# Designing a minibinder for a CesD/SycD/LcrH family chaperone

The target is a CesD/SycD/LcrH family type III secretion system chaperone from Verrucomicrobia bacterium RIFCSPHIGHO2_12_FULL_41_10.

Target sequence: MTTQTLTQKPASNRLSTQDDKRLLSSKIKKGMPLYRYKGLKESSMEDIYSCAYNLYTSKKYEQALNLFRGMAVYNHIDKRVWMGIGACNQILQQYNKAIAAYFYATLLDADDPLPLFYSVECHLALKNYPQALAALEVIKHILEEKPECKVSRERAEEMRGMIEQGMQENHKK

Starting binder: MEKREEKEEEEIEIFLALVRLLLSAMEKYLKDYYSGDGPDEFDRILLRFMIIKFRRLFRKFFRRR

Every structure and outcome here comes from computation, not from a laboratory measurement.

## The middle of helix 1

What does Leu18Val do in the binder's first helix?

Prediction: It is expected to hurt relative to the template, meaning the best design so far, here the starting binder. Leu18 lies against the target's Phe103 and Val138, whereas valine reaches only Phe103. Although binder Leu46 gains a contact with target Ala100, the shorter side chain probably leaves this hydrophobic patch less well filled.

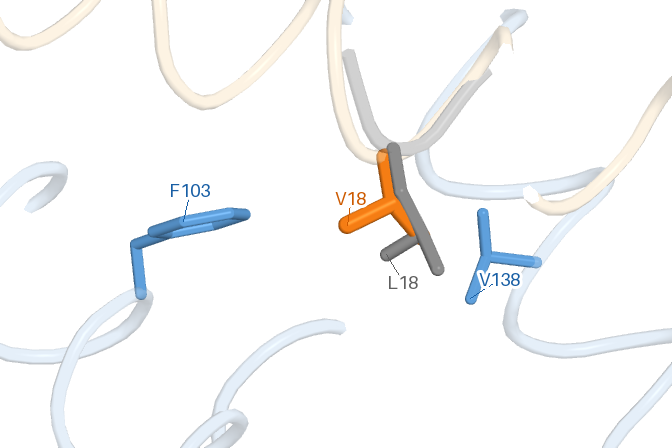
Leu18Val near target Phe103 and Val138, with the old side chain gray, the new one orange and target residues blue, as in all the close-ups. Only one of the repeated predictions is pictured each time, with dashes for its possible hydrogen bonds; the text goes by what most predictions agree on, which may be fewer bonds.

How does Ala25Leu fare, further along the same helix?

Prediction: This substitution should help. Alanine only grazes the target's Ile99, while leucine rests against Ile99, Ala100 and Phe103, apparently filling spare hydrophobic space. Elsewhere, binder Asp43 gains a salt bridge to target Lys97, and binder Leu46 and Phe54 meet target Ala100 and Phe103, respectively. Binder Tyr29 loses its contact with Ala100. This mutant becomes the template.

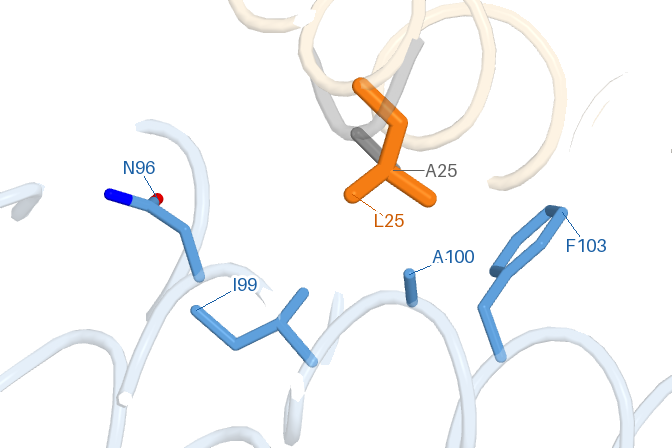
Ala25Leu with target Asn96, Ile99, Ala100 and Phe103.

What happens when Leu21Gln and Lys28His are made together in helix 1?

Prediction: The pair is expected to hurt badly. In the template, Leu21 nestles among the target's Phe103, Gln131, Ala134 and Ala135, and Lys28 lies against target Asn96. The mutant cannot be placed reliably on the target. A polar amide may suit Leu21's largely nonpolar site poorly, but the two substitutions cannot be judged separately.

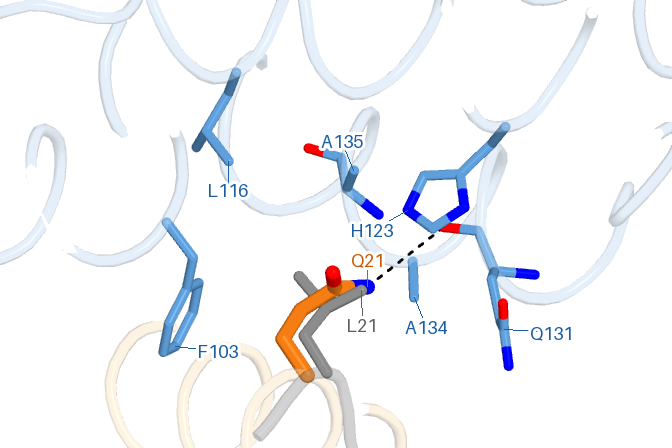
Leu21Gln with target Phe103, Gln131, Ala134 and Ala135.

## Helix 2 and a site on helix 1

What is the effect of Ala17Ser in helix 1 combined with Phe49Tyr in helix 2?

Prediction: Little change is expected, so the template stays. Serine keeps alanine's contact with target Ala134, and tyrosine keeps phenylalanine's contacts with target His76, Trp82 and Tyr104. Each substitution adds a hydroxyl group, which these sites seem to accommodate without a net gain.

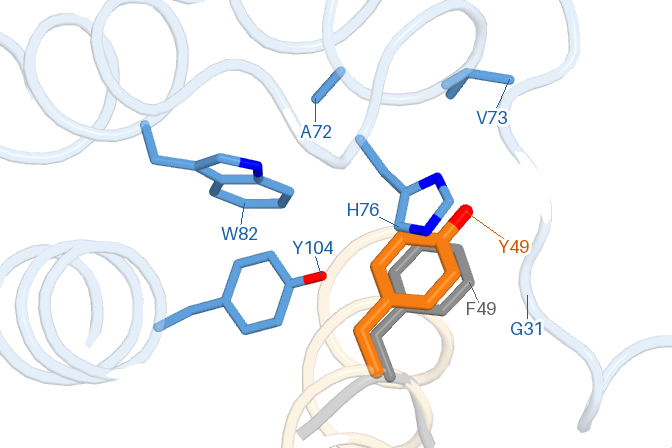
Phe49Tyr near target His76, Trp82 and Tyr104, with the old binder laid onto the new pose.

What does Asp43Ser do early in helix 2?

Prediction: It should hurt a great deal. Asp43 forms a salt bridge with the target's Lys97, and with serine the model finds no dependable binding position. Serine is shorter and uncharged, so the loss of that charge pair is a likely cause.

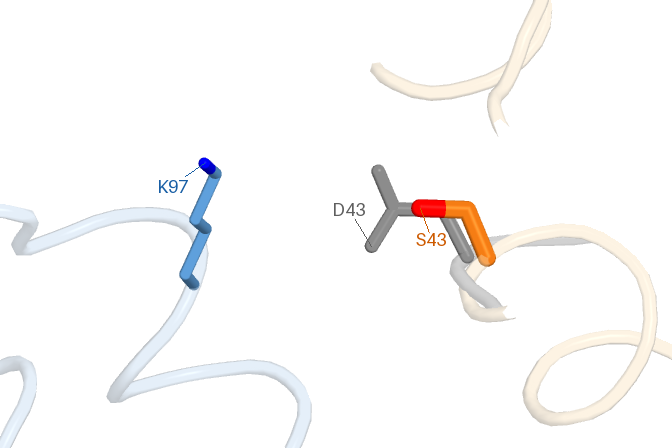
Asp43Ser with target Lys97.

How do Phe49Ser and Phe54Asn fare together in helix 2?

Prediction: This mutant is expected to hurt binding severely. Phe49 sits against the target's His76, Trp82 and Tyr104, and Phe54 against its Phe103 and Leu107. With both rings replaced by small polar groups, the binder's placement becomes uncertain. Lost hydrophobic contact is a plausible reason, though the share of each position is unknown.

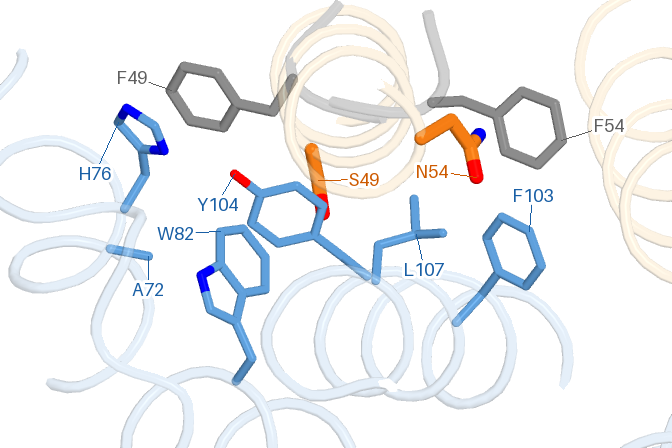
Phe49Ser and Phe54Asn laid onto the earlier design's pose, with target His76, Trp82, Phe103, Tyr104 and Leu107.

## The start of helix 1

What comes of Glu11Gln?

Prediction: It should make no real difference. Glu11 only brushes the target's His141, and glutamine has no lasting target contact, while binder Leu18 picks up target Phe103. The charge at this marginal position appears to matter little. The template is unchanged.

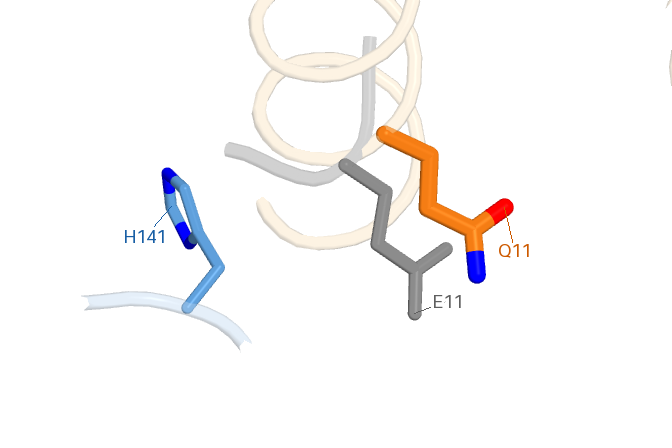
Glu11Gln with target His141.

And what of Glu10His, one residue earlier?

Prediction: Histidine here is expected to hurt. Glu10 hydrogen-bonds to the target's His141 but sits close to the like charge of target Glu144. Histidine lies against both, with hydrogen bonds to the His141 backbone and to Glu144, while binder Lys53 loses target Leu108. The local contacts look favorable and do not explain the result, a reminder that extra contacts need not make a better design.

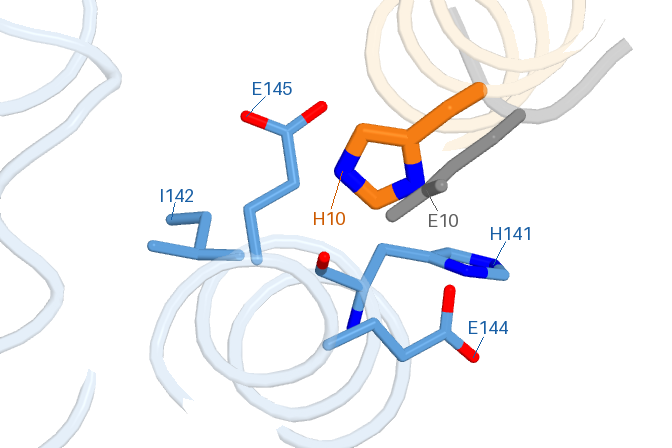
Glu10His near target His141 and Glu144, with the old binder laid onto the new pose.

## Along helix 2

What follows from pairing Leu46Trp with Met50Phe?

Prediction: The pair should hurt greatly. Leu46 fits against the target's Trp82, Ala100 and Tyr104, and Met50 against its Phe103, Tyr104 and Leu107. The mutant yields no trustworthy arrangement of the two proteins. Both new side chains are hydrophobic but bulkier and stiffer, so one or both may crowd an already occupied surface.

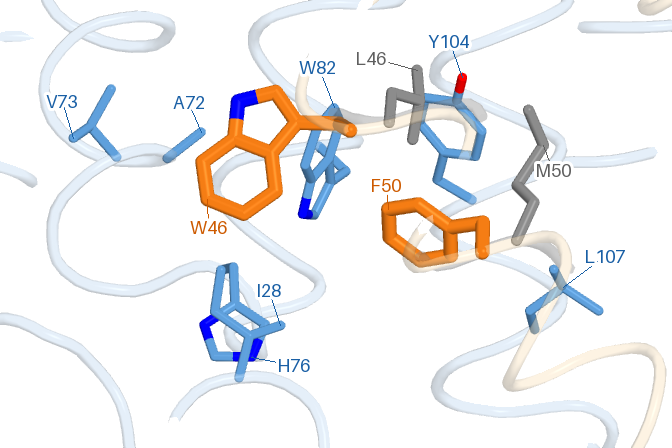
Leu46Trp and Met50Phe with target Trp82, Tyr104 and Leu107.

How does Glu41Met fare at the start of this helix?

Prediction: The substitution is expected to hurt. Neither glutamate nor methionine holds a steady contact with the target, so the interface offers no explanation. An acidic residue is often favorable at the start of a helix, and the effect could lie within the binder itself.

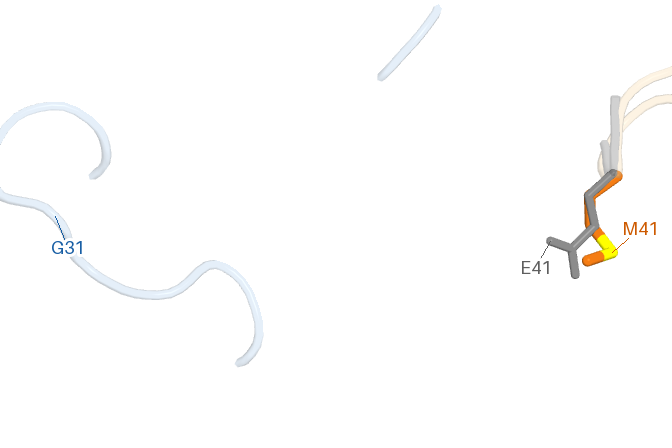
Glu41Met with target Gly31.

What do Ile45Phe and Phe49Leu do in combination?

Prediction: Together they are expected to help. In the template Ile45 has no consistent target contact, whereas phenylalanine reaches the target's Ala72, Val73 and Trp82. Leucine at 49 retains the old ring's contacts with target His76, Trp82 and Tyr104, while binder Phe54 loses target Phe103. Moving the ring one turn along the helix may cover this surface better, but neither substitution is tested alone. Both join Ala25Leu in the new template.

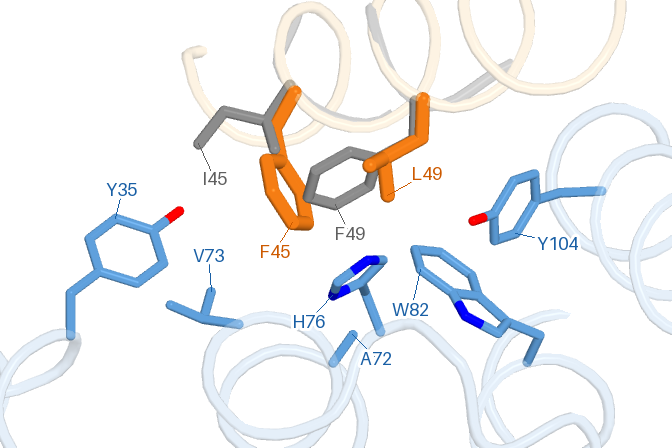
Ile45Phe and Phe49Leu with target Ala72, Val73, His76, Trp82 and Tyr104.

## The margins of the interface

What does Asp32His do late in helix 1?

Prediction: It should hurt. The position makes no sustained target contact with either side chain. The substitution removes a negative charge, but the contacts do not reveal why the design suffers.

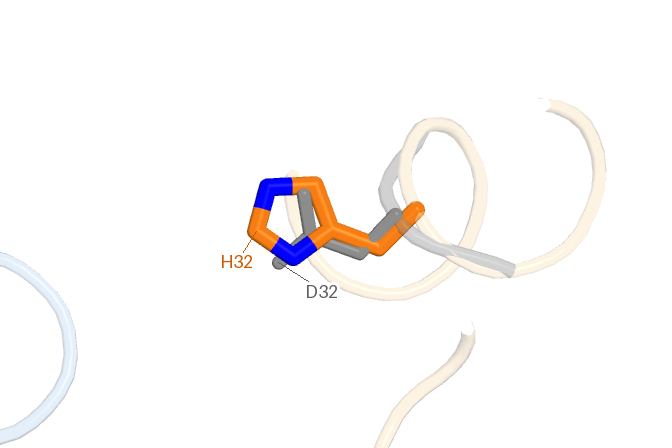
Asp32His, with no target residue close enough to be drawn.

What about Arg56Lys, late in helix 2?

Prediction: The effect is expected to be about neutral. Arg56 has no stable partner on the target, while lysine keeps the positive charge and hydrogen-bonds to the backbone of target Lys29. That peripheral bond seems to add little, and the substitution is not carried forward.

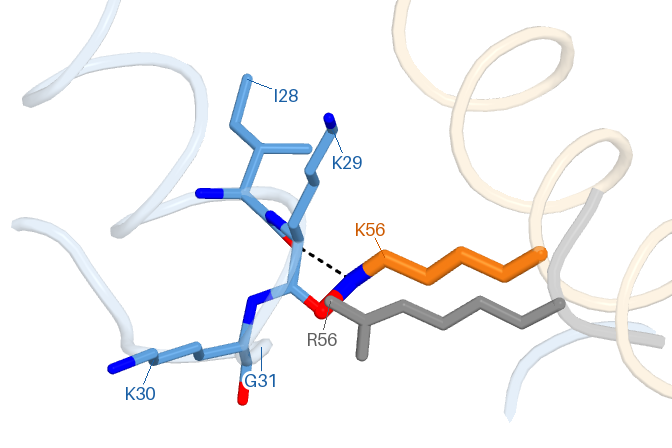
Arg56Lys with target Ile28, Lys29, Lys30 and Gly31.

## Helix 1 and the connecting loop

What is the outcome of Leu22Ala in helix 1?

Prediction: Alanine is expected to hurt considerably. Like leucine, it touches the target's Phe103, and binder Leu18 now meets that ring too. These contacts alone do not account for the drop. A methyl group may cover Phe103 less fully, or give less support to the binder's own core.

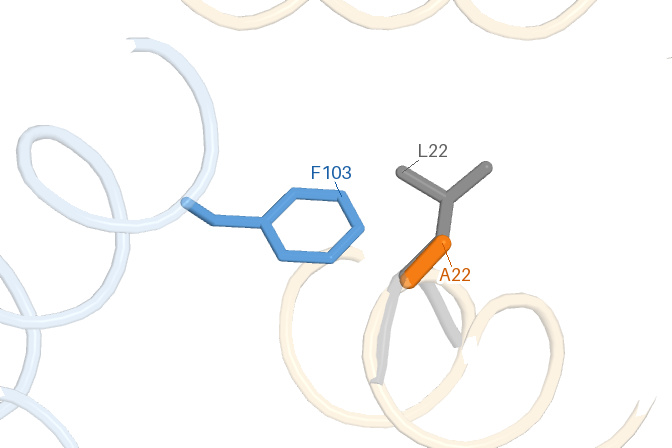
Leu22Ala near target Phe103, with the old binder laid onto the new pose.

How does the neighboring substitution Leu21Lys fare?

Prediction: It should hurt sharply. Leucine's contacts with the target's Phe103, Gln131, Ala134 and Ala135 give way to a glancing touch on Ala134. The binder shifts: its Glu10 loses the hydrogen bond to target His141 and moves away from target Glu144, and its Ile14 leaves target Val138. Burying a charge here is probably costly, which fits the earlier result for the mutant containing polar Gln21.

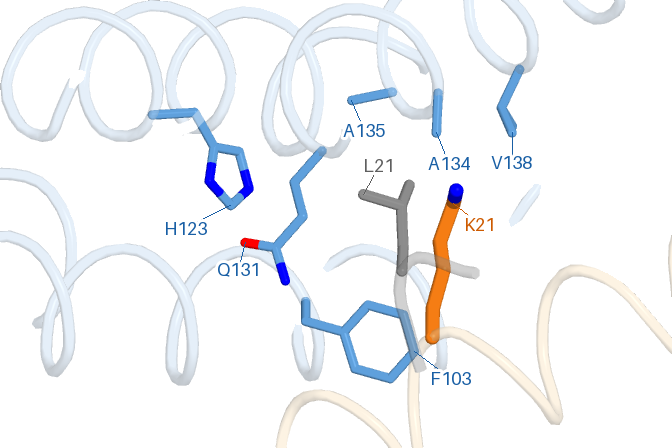
Leu21Lys with target Phe103, Gln131, Ala134 and Ala135.

What happens when Glu10Arg accompanies Leu22Ala?

Prediction: This mutant is expected to hurt, though less than Leu22Ala alone. Arginine gives up the hydrogen bond to target His141 and only skims target Glu144 and Glu145, forming no salt bridge despite their opposite charge. Ala22 still touches target Phe103. Binder Leu18 and Phe54 gain Phe103, and binder Ile52 meets target Lys29. Meanwhile, binder Ile14, Ala17 and Lys53 lose target Val138, Ala134 and Tyr104, respectively. These scattered changes do not show why the penalty is smaller.

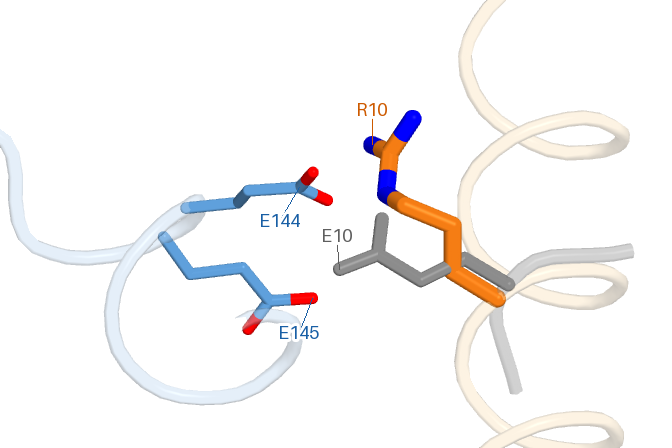
Glu10Arg near target Glu144 and Glu145, with the old binder laid onto the new pose.

What does Lys28Leu do further down helix 1?

Prediction: It is expected to hurt a lot. Leucine keeps lysine's contact with target Asn96, and binder Tyr29 regains target Ala100. Earlier in the helix, however, binder Glu10, Ala17 and Leu18 lose their respective contacts with target His141, Ala134 and Val138, and Glu10 comes near the like charge of target Glu145. Lysine's length or charge may help seat the whole helix.

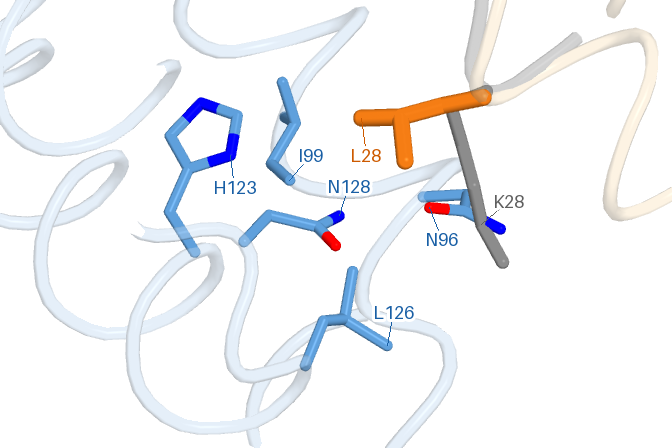
Lys28Leu near target Asn96 and Ile99, with the old binder laid onto the new pose.

What comes of Asp40Val in the loop between the helices?

Prediction: Valine should hurt substantially. Asp40 forms a salt bridge with the target's Arg69, whereas valine finds no lasting partner. Binder Leu18 gains target Phe103, but this apparently cannot make up for the missing charge pair.

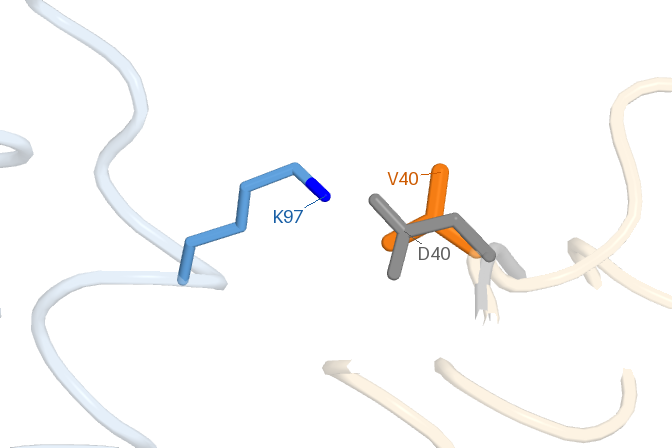
Asp40Val near target Lys97, with the old binder laid onto the new pose.

## The whole interface

The best design carries Ala25Leu, Ile45Phe and Phe49Leu. It is predicted to be far better than the starting binder, and its interface is modelled with confidence.

Final binder: MEKREEKEEEEIEIFLALVRLLLSLMEKYLKDYYSGDGPDEFDRFLLRLMIIKFRRLFRKFFRRR

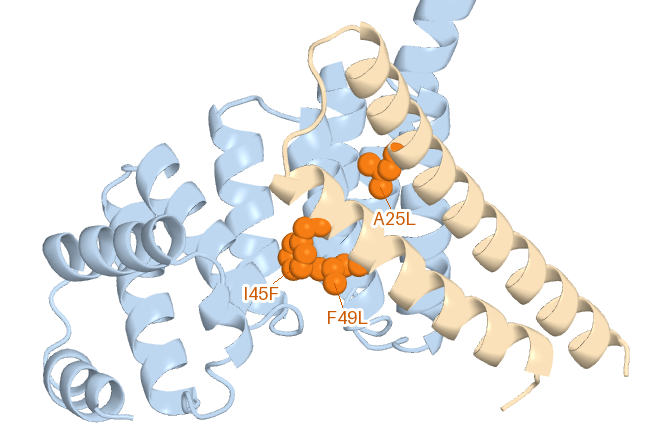
The final complex, with the target pale blue, the binder pale orange and the side chains that differ from the start as orange spheres.

The predictions favor two helices with well-fitted hydrophobic faces. On the first, leucines at binder positions 21, 22 and 25 gather around target Phe103, and Leu18 reaches target Val138. On the second, Phe42, Phe45, Leu46 and Leu49 surround target Trp82, and Met50 meets target Phe103 and Tyr104. Position 49 accepts phenylalanine, tyrosine or leucine in the combinations tried.

Among the polar positions, the predictions favor acidic side chains at binder 40 and 43, paired with target Arg69 and Lys97. They also favor keeping Lys28 beside target Asn96 and Glu10 beside target His141. Conservative changes at binder 11 and 56 appear tolerated.

They argue against shrinking binder Leu18 or Leu22, putting a positive charge at 21, enlarging 46 and 50 together, or making both 49 and 54 small and polar. Even Asp32 and Glu41, which have no steady target contact, appear better left acidic.